# Editing an antibody Fv against a Sulfobacillus DUF86 protein

The starting design was an antibody Fv set against a largely helical surface of a DUF86 domain-containing protein from Sulfobacillus.

Target sequence: MMARPRAYLEQILQSLDRIASYAADGSRAFFESPLLQDGIVHNLELIGASVKELPADLLAGYPDIPWSSIARMRDRLAHHYLGLDLELVWEVVGHDLPPLKDAVVAMLRTMGQVPE

Starting design: VH: EVKLHQSGAELVNPGASVKISCKAPGYTFTDDYMEWVKQRPGHGLEWIGEIYLGDGDTNYNEKFKDKATFTADTSSNTAYMQLSSLTSDDSAVYYCAKGDFFYWGQGTTVTVSS VL: DIELTQSPSSMYASLGERVTITCKASQDISYYLNWFQQKPGKSPKTLIYHASHLEDGVPSRFSGSGSGQDYSLIISSLEFEDMGIYYCLQDFRLPMTFGGGTKLELK

Structure prediction before any mutation:
Amino acid sequence: MMARPRAYLEQILQSLDRIASYAADGSRAFFESPLLQDGIVHNLELIGASVKELPADLLAGYPDIPWSSIARMRDRLAHHYLGLDLELVWEVVGHDLPPLKDAVVAMLRTMGQVPE
Amino acid sequence: EVKLHQSGAELVNPGASVKISCKAPGYTFTDDYMEWVKQRPGHGLEWIGEIYLGDGDTNYNEKFKDKATFTADTSSNTAYMQLSSLTSDDSAVYYCAKGDFFYWGQGTTVTVSS
Amino acid sequence: DIELTQSPSSMYASLGERVTITCKASQDISYYLNWFQQKPGKSPKTLIYHASHLEDGVPSRFSGSGSGQDYSLIISSLEFEDMGIYYCLQDFRLPMTFGGGTKLELK
Repeated sequence: MMARPRAYLEQILQSLDRIASYAADGSRAFFESPLLQDGIVHNLELIGASVKELPADLLAGYPDIPWSSIARMRDRLAHHYLGLDLELVWEVVGHDLPPLKDAVVAMLRTMGQVPE
Repeated sequence: EVKLHQSGAELVNPGASVKISCKAPGYTFTDDYMEWVKQRPGHGLEWIGEIYLGDGDTNYNEKFKDKATFTADTSSNTAYMQLSSLTSDDSAVYYCAKGDFFYWGQGTTVTVSS
Repeated sequence: DIELTQSPSSMYASLGERVTITCKASQDISYYLNWFQQKPGKSPKTLIYHASHLEDGVPSRFSGSGSGQDYSLIISSLEFEDMGIYYCLQDFRLPMTFGGGTKLELK
């Protein structure tokens, strides 16, 4: 039970750290590089897939995180089925991902404190 | 501009059921949610819920979970909403929407007779 | 559920006037706010998504702003075709919820 949510949280954290690395050189580098764009979007997909697997009662403890929107993040960013809205991708990376990381780290710390 | 085609208006008796169809033309059906919205005069717009067309996963507004049932048929690119145990409060225009509300159906008027 | 309060519920405005419609959320919704226009007898149409992003095909006189709990739709210079009802919608948390609407009428 505890090992499954922990594994998904660790996957989310790894993907968040990869996105931070890919975004490190700023917005101009992002908009000019299909490689950075693909890397960020791929890790957003992995985050979404992992969030879908988290138990609802765990998520309820962090109501300030838009869990349903994060779970469908790539689908929301694929505006009009025409392709990715890269400006929105960049905004989401800056606005939504730091609070998500804080929540994930807090969840992992709580799970590391299992009473005997 | 309407991109989704909904089934026609319904006049139904109290206690009956109705099934509204929403057909999505000529694009990838399965990689998106279909949203369902109710509109009554004096009550504005209400989100009924959604179905992910790729796997059939649903999210219902709690207010409608005993009223509405979503299904989809990928072979015909059609989503369905069934409304059960109809009462006068269910008389409304019902919309489907897709692509984060960029594409809307034309609306289906349901009238529950007294 | 997150409540959205639109203001005003209705208004009259003249051609060329700057129009501001507000939407206040009962909690922080972090830019997850969308604006729609519905003309009589028509389906709703998206104008603005994610607080400030103008939808394709929407005239540049429309803009959106805001953060946290407080959001605005702005029409910089009202045109005859802008009459209708305007709705905000939050998609921060399920269930998605709409504001009560703002009916915009020409003077």

All structures and outcomes here are computed predictions, untested by experiment. Numbering runs sequentially along each chain, not by an antibody scheme.

The heavy chain formed salt bridges from Glu50 to target Arg72 and from Asp55 to target Lys52, and clustered several residues around target Tyr81. Light-chain Tyr32, Phe92 and Leu94 lay along the target's Asp64 to Ser69 stretch, while light-chain Tyr49, His50 and His53 covered target residues from His79 to Glu91. Each variant was compared with the parent, the best design up to that point.

## Heavy-chain glycine 99 to tyrosine, light-chain phenylalanine 92 to histidine

Heavy-chain Gly99, in CDR-H3, made a backbone hydrogen bond to target Tyr81, and light-chain Phe92, in CDR-L3, rested on target Asp64 and Pro66. Replacing both was expected to reduce affinity. The tyrosine lay against target His79 without the bond to Tyr81, and the histidine kept only Pro66. Either loss could have mattered.

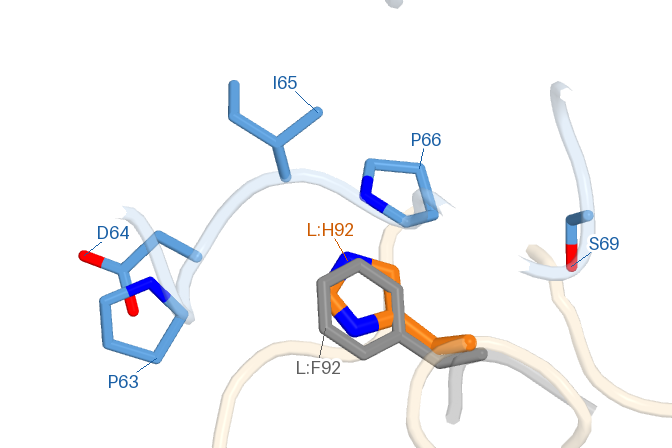
Light-chain phenylalanine 92 to histidine near target Asp64 and Pro66, with the old side chain gray, the new one orange and target residues blue. In every panel, a dashed line is a polar contact in that particular model; a bond that most other predictions lack is treated as absent in the text.

## Heavy-chain glycine 99 to serine

This edit changed only the glycine bonded to target Tyr81. Expected affinity stayed about the same, and the parent was kept. Serine touched target His79 instead, and light-chain Glu55 lost its hydrogen bond to target His80. The bond to Tyr81 therefore seemed replaceable.

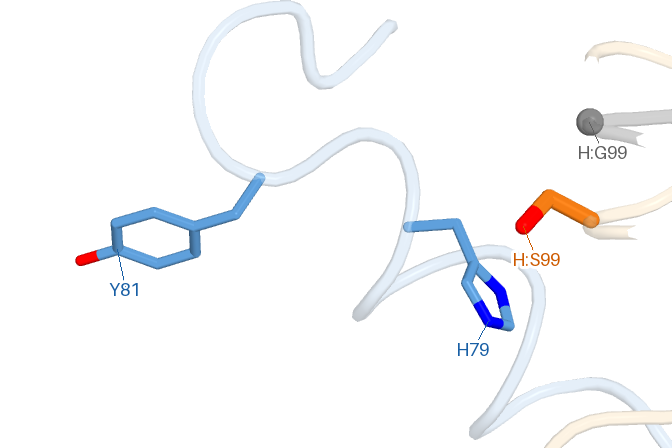
Heavy-chain glycine 99 to serine, with target His79 and Tyr81.

## Heavy-chain leucine 53 to proline and aspartate 57 to tyrosine

Neither of these CDR-H2 residues had a steady hold on the target. The pair of edits was expected to enhance affinity, and the variant became the parent.

Heavy-chain Pro53 remained out of contact, but Tyr57 packed against target Lys52. Heavy-chain Tyr33 also gained a backbone hydrogen bond to target Asp75, and light-chain Tyr49 reached target Leu88. An aromatic ring suits lysine's long hydrocarbon stem, although the proline may equally have helped by stiffening the loop.

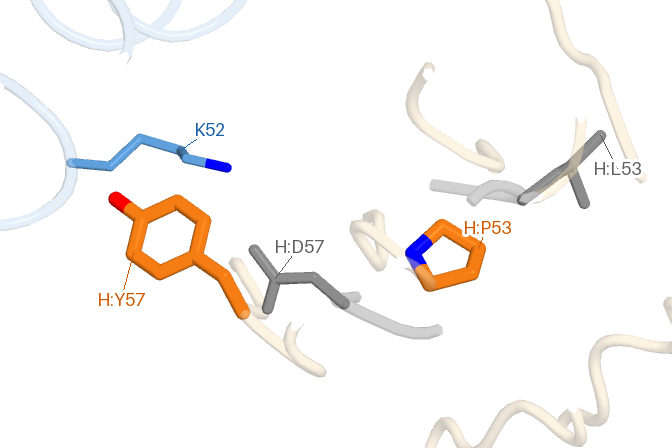
Heavy-chain leucine 53 to proline and aspartate 57 to tyrosine, with target Lys52.

## Light-chain aspartate 91 to glutamate

In the new parent, this CDR-L3 aspartate had a backbone hydrogen bond to target Ser69 and a salt bridge to target Arg72. Lengthening it by one carbon was expected to enhance affinity, and the edit was carried forward.

Glutamate kept both interactions and also packed against Arg72, while heavy-chain Glu35 lost its bridge to that arginine. Since both acids carry the same charge, the gain probably came from fit.

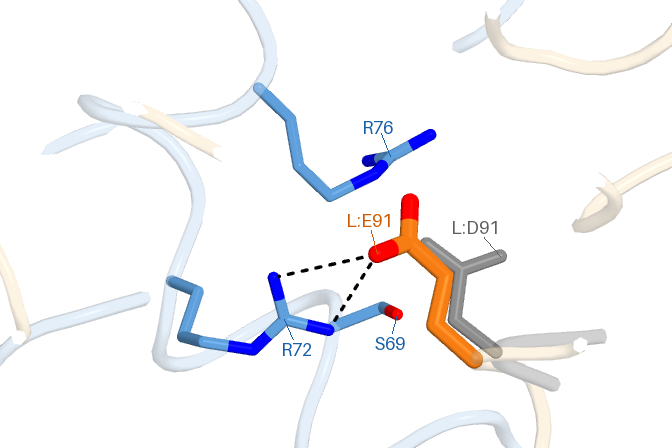
Light-chain aspartate 91 to glutamate, with target Ser69, Arg72 and Arg76.

## Heavy-chain tyrosine 57 to tryptophan, light-chain aspartate 56 to glutamate

Heavy-chain Tyr57 leaned on target Lys52, and light-chain Asp56, in CDR-L2, touched and hydrogen-bonded to target His80. Enlarging both was expected to reduce affinity. Tryptophan found no stable contact, and glutamate only grazed target His80 and Leu82. Both sites apparently fitted the smaller residues better, though their shares could not be separated.

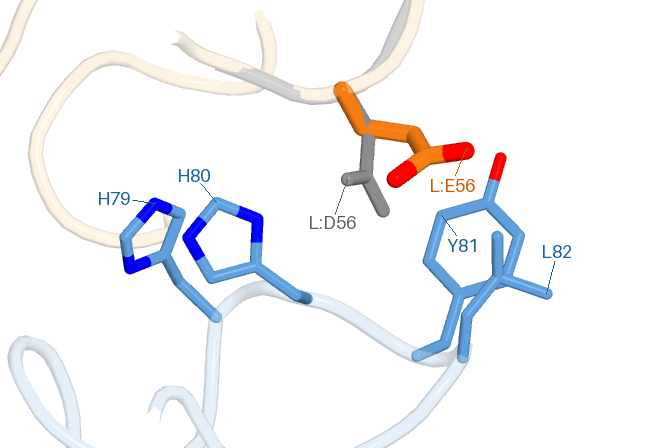
Light-chain aspartate 56 to glutamate, with target His80 and Leu82.

## Light-chain tyrosine 49 to threonine and histidine 53 to tyrosine

Framework Tyr49 packed against target His79, Asp85 and Leu88 and hydrogen-bonded to His80 and Asp85. Its CDR-L2 neighbor His53 bonded to target Asp85 and Glu91 and touched Glu87 and Leu88.

A large reduction in affinity was expected. The variant could not be placed on the target with confidence, so its contacts were unknown. Changing two well-connected residues at once may have undone the fit to this acidic patch.

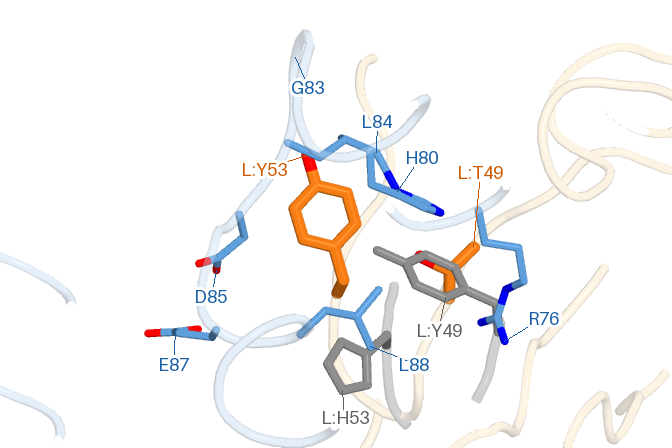
Light-chain tyrosine 49 to threonine and histidine 53 to tyrosine, with target His80, Asp85, Glu87 and Leu88.

## Heavy-chain aspartate 32 to tyrosine

This CDR-H1 aspartate, originally beside target Tyr81, now sat against the like-charged target Asp75. The edit was expected to leave affinity essentially unchanged and was not retained. Tyrosine removed the charge pairing and packed on target Arg74 and Asp75, and heavy-chain Tyr33 also met Asp75. The contacts did not explain why this brought no gain.

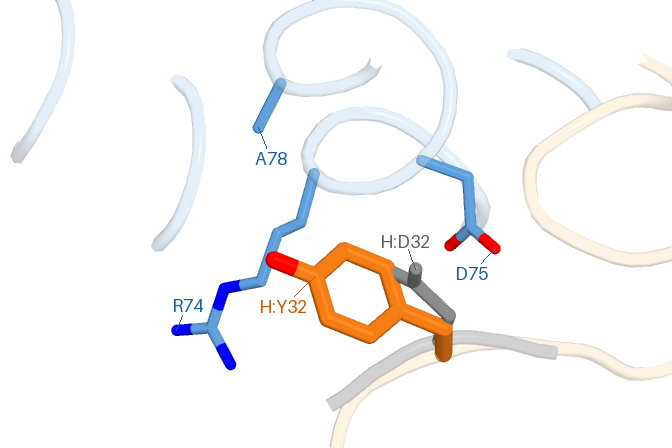
Heavy-chain aspartate 32 to tyrosine, with target Arg74, Asp75 and Ala78.

## Heavy-chain aspartate 31 to asparagine, light-chain tyrosine 32 to tryptophan

Heavy-chain Asp31 only brushed target Arg74 and Asp75. Light-chain Tyr32, in CDR-L1, contacted target Pro66, Ser69, Arg76 and Asp96, hydrogen-bonding to the last. Together the edits were expected to reduce affinity sharply.

Asparagine stayed peripheral, while tryptophan touched only target Val92 and Asp96 and made no hydrogen bond. Heavy-chain Tyr33 and Asp100 also lost contacts with target Asp75. The bulkier ring may have fitted poorly, but the lost charge could have contributed too.

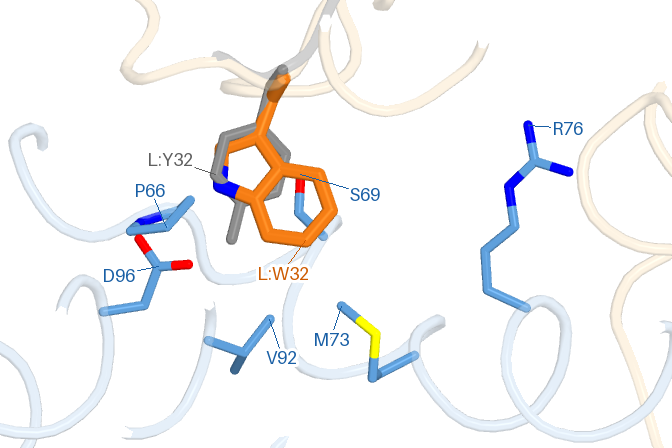
Light-chain tyrosine 32 to tryptophan, with target Pro66, Ser69, Arg76, Val92 and Asp96.

## Heavy-chain aspartate 32 to tyrosine and glycine 99 to aspartate

Heavy-chain Asp32 still faced target Asp75, and Gly99 now made only glancing contact with target Asp75 and His79. This combination was expected to enhance affinity, and it became the parent.

The tyrosine again packed on target Arg74 and Asp75. Because it had been neutral alone, the gain depended on heavy-chain Asp99, at least alongside the tyrosine. Yet that aspartate merely sat near the like charge of Asp75, so its contacts did not explain the benefit.

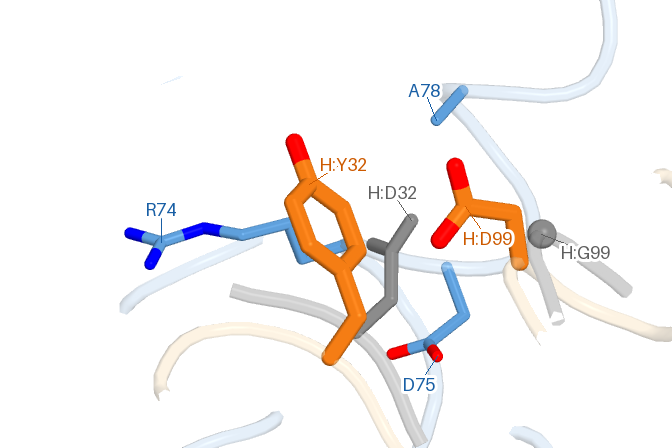
Heavy-chain aspartate 32 to tyrosine and glycine 99 to aspartate, with target Arg74, Asp75 and Ala78.

## Heavy-chain aspartate 55 to serine and tyrosine 57 to phenylalanine

Both residues engaged target Lys52: Asp55 through a salt bridge, close to the like-charged target Glu53, and Tyr57 through packing. The substitutions were expected to reduce affinity. Serine lost steady contact and phenylalanine scarcely reached the lysine. A new bridge from heavy-chain Asp31 to target Arg74 apparently could not offset the looser grip.

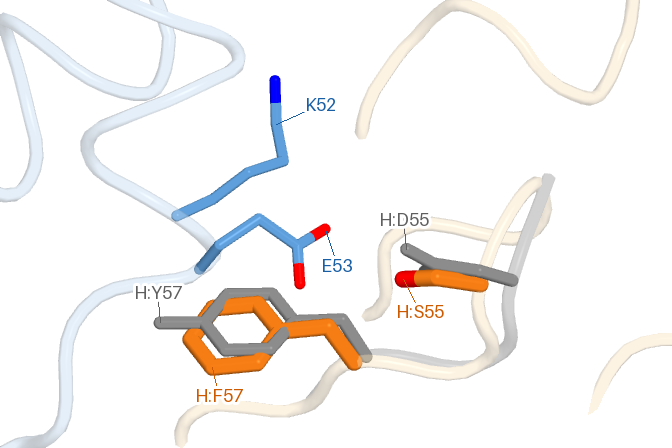
Heavy-chain aspartate 55 to serine and tyrosine 57 to phenylalanine, with target Lys52 and Glu53.

## Heavy-chain aspartate 99 to threonine

This edit removed the negative charge lying near target Asp75. On its own, it was expected to reduce affinity greatly.

Threonine just grazed target Arg72. Heavy-chain Tyr32 lost target Arg74, heavy-chain Tyr33 lost its packing on Asp75, and heavy-chain Tyr52 lost Lys52. The aspartate may thus have helped position the surrounding loops. An apparent repulsion was a poor guide to a residue's value.

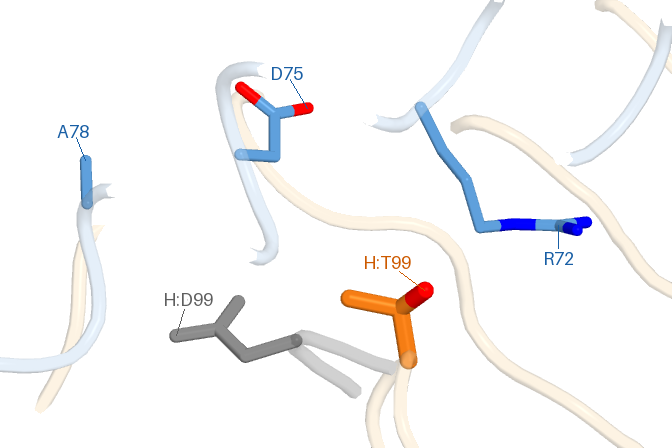
Heavy-chain aspartate 99 to threonine, with target Arg72, Asp75 and Ala78.

## Heavy-chain tyrosine 32 to phenylalanine, light-chain phenylalanine 92 to valine

Heavy-chain Tyr32 covered target Arg74 and Asp75, and light-chain Phe92 covered target Asp64 and Pro66. Expected affinity fell steeply. The new phenylalanine kept its contacts and added target Ala78. Valine kept Pro66 and gained a backbone hydrogen bond to target Ser68, but lost Asp64. The smaller light-chain residue was a plausible cause, as was the missing heavy-chain hydroxyl.

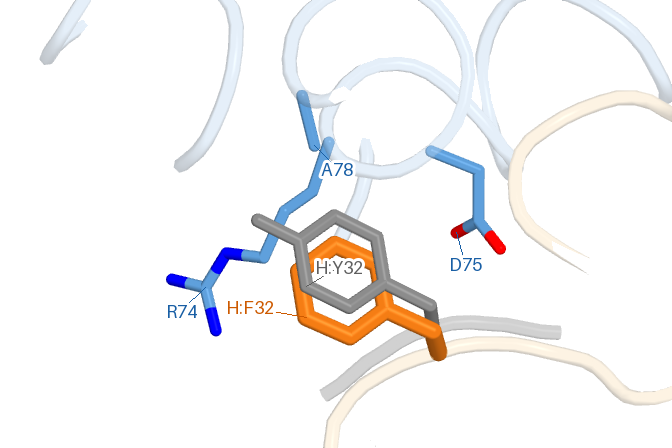
Heavy-chain tyrosine 32 to phenylalanine, with target Arg74, Asp75 and Ala78.

## Heavy-chain aspartate 99 to threonine, light-chain glutamate 55 to tyrosine

Heavy-chain Asp99 lay near target Asp75, and light-chain Glu55, in CDR-L2, hydrogen-bonded to target His79. This variant was expected to reduce affinity severely.

Threonine touched Asp75, the tyrosine had no lasting contact, and heavy-chain Tyr32 and Tyr33 lost the same packing as with threonine alone. Since that single edit had already been costly, the light-chain edit's effect remained unclear.

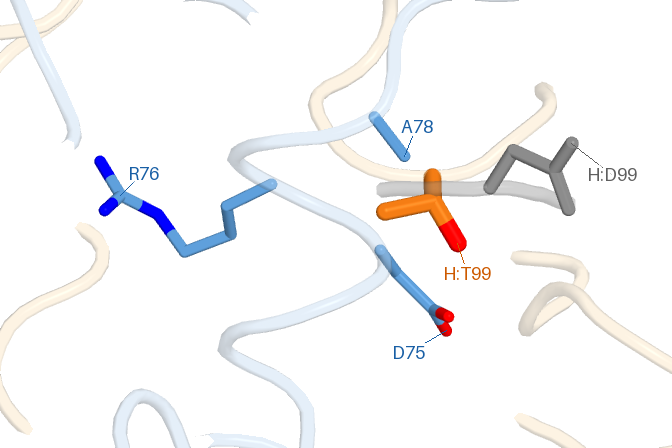
Heavy-chain aspartate 99 to threonine, with target Asp75, Arg76 and Ala78.

## Heavy-chain aspartate 31 to methionine, light-chain histidine 53 to phenylalanine

Heavy-chain Asp31 sat at the fringe of target Arg74 and Asp75. Light-chain His53 hydrogen-bonded to target Asp85 and Glu91 and packed on Glu87, Leu88 and Glu91. The two edits were expected to reduce affinity.

Methionine packed on Arg74, while phenylalanine retained only Glu87 and Leu88. Its ring cannot donate hydrogen bonds to carboxylates, which probably accounted for some of the decline.

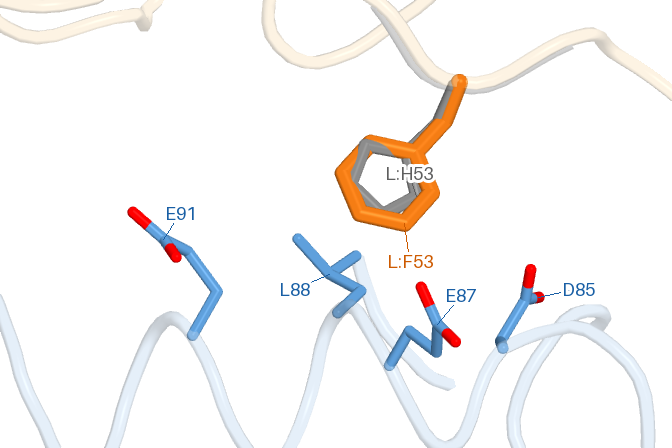
Light-chain histidine 53 to phenylalanine, with target Asp85, Glu87, Leu88 and Glu91.

## Light-chain glutamate 91 to asparagine and methionine 96 to tryptophan

These CDR-L3 residues both met target Arg72, the glutamate through a salt bridge and the methionine through packing. Lower affinity was expected for the variant.

Asparagine kept the backbone bond to target Ser69 but not the bridge, and tryptophan touched target Ser68 and Arg72. Heavy-chain Tyr57 lost target Lys52 and light-chain Phe92 lost target Asp64, suggesting that the larger ring may have shifted the fit.

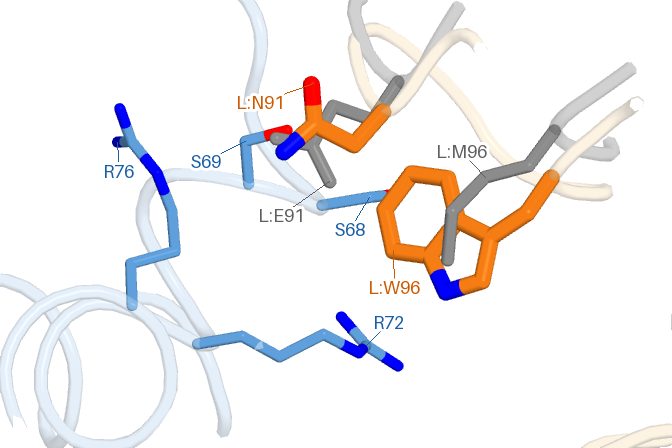
Light-chain glutamate 91 to asparagine and methionine 96 to tryptophan, with target Ser68, Ser69 and Arg72.

## Light-chain glutamate 91 to leucine

Here a hydrophobic residue replaced the glutamate that bonded to target Ser69 and Arg72. Little change in affinity was expected, and the parent stayed.

Leucine preserved the backbone bond but lost the salt bridge, and light-chain Tyr32 gained a hydrogen bond to target Arg76. The charge seemed dispensable, perhaps because heavy-chain Glu50 and Asp100 also paired with Arg72.

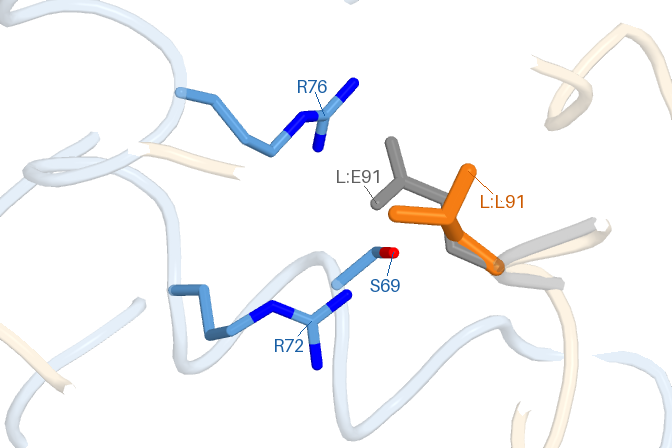
Light-chain glutamate 91 to leucine, with target Ser69, Arg72 and Arg76.

## Heavy-chain aspartate 31 to asparagine, light-chain phenylalanine 92 to leucine

Heavy-chain Asp31 lightly touched target Arg74 and Asp75, and light-chain Phe92 spanned target Asp64 and Pro66. The pair was expected to reduce affinity substantially.

Asparagine remained marginal, and leucine lost Asp64, as histidine and valine had. Phenylalanine's broad ring may have been needed to reach both target residues. However, the asparagine had now accompanied two large declines and could not be cleared.

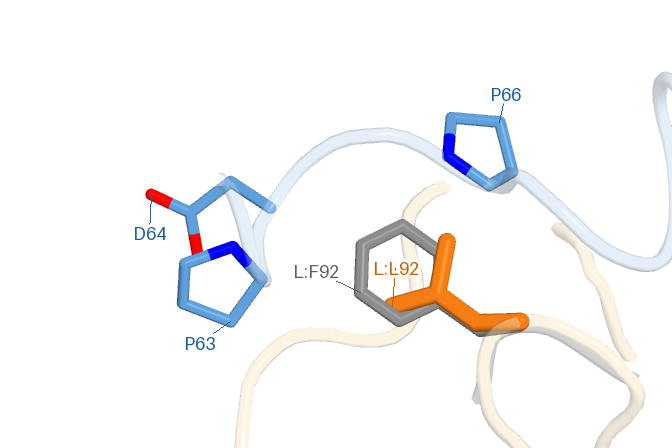
Light-chain phenylalanine 92 to leucine, with target Pro63, Asp64 and Pro66.

## Heavy-chain tyrosine 103 to histidine, light-chain tyrosine 49 to glutamate

Heavy-chain Tyr103, in CDR-H3, no longer contacted the target steadily. Light-chain Tyr49 lay across target His79, Asp85 and Leu88 and hydrogen-bonded to Asp85. These edits were expected to reduce affinity.

The histidine stayed out of contact, and glutamate traded all three partners for packing and a hydrogen bond with target His80. An acid was probably a poor substitute for a ring beside Leu88 and the acidic Asp85.

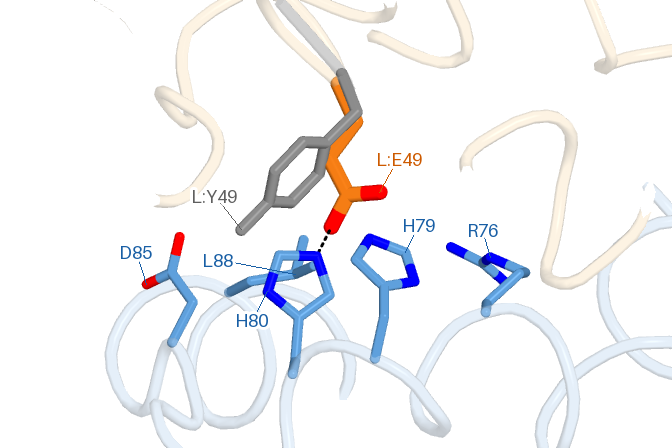
Light-chain tyrosine 49 to glutamate, with target His79, His80, Asp85 and Leu88.

## The final design

The best design carried heavy-chain aspartate 32 to tyrosine, leucine 53 to proline, aspartate 57 to tyrosine and glycine 99 to aspartate, plus light-chain aspartate 91 to glutamate. Together they were expected to enhance affinity greatly over the start, and the interface was predicted with confidence.

Final design: VH: EVKLHQSGAELVNPGASVKISCKAPGYTFTDYYMEWVKQRPGHGLEWIGEIYPGDGYTNYNEKFKDKATFTADTSSNTAYMQLSSLTSDDSAVYYCAKDDFFYWGQGTTVTVSS VL: DIELTQSPSSMYASLGERVTITCKASQDISYYLNWFQQKPGKSPKTLIYHASHLEDGVPSRFSGSGSGQDYSLIISSLEFEDMGIYYCLQEFRLPMTFGGGTKLELK

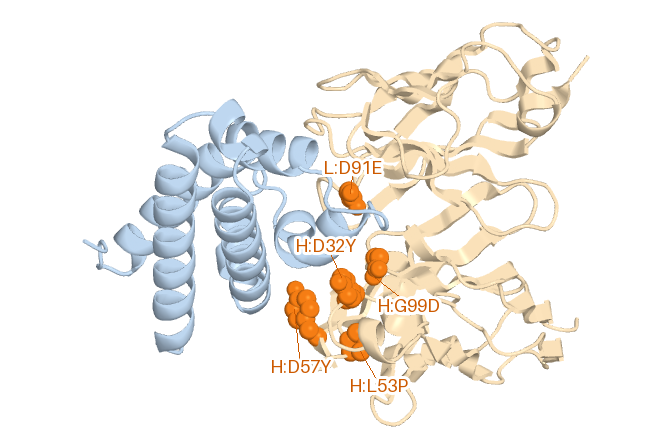
The final complex, with the target pale blue, the binder pale orange and side chains that differ from the start as orange spheres.

## What this target wants from a binder

On the heavy chain, the predictions favored acids at positions 50 and 100 for target Arg72, tyrosines at 32 and 33 around target Arg74 and Asp75, and aspartate at 99 despite its like-charged neighbor. Target Lys52 was best served by heavy-chain Asp55 with Tyr52 and Tyr57, in a loop carrying Pro53.

On the light chain, they favored Tyr32 and Phe92 around target Pro66, and hydrogen-bonding rings, Tyr49 and His53, at the patch formed by target Asp85, Leu88 and Glu91. Light-chain Glu55 and Asp56 supplied polar partners for target His79 and His80. Light-chain position 91 preferred glutamate to aspartate but tolerated leucine.

The clearest edit to avoid was threonine at heavy-chain 99. The predictions also disfavored tryptophan at heavy-chain 57 or light-chain 32 and 96, smaller residues at light-chain 49 and 92, loss of light-chain His53, and replacement of heavy-chain Asp31. Those warnings came from paired edits and were less certain for any single position.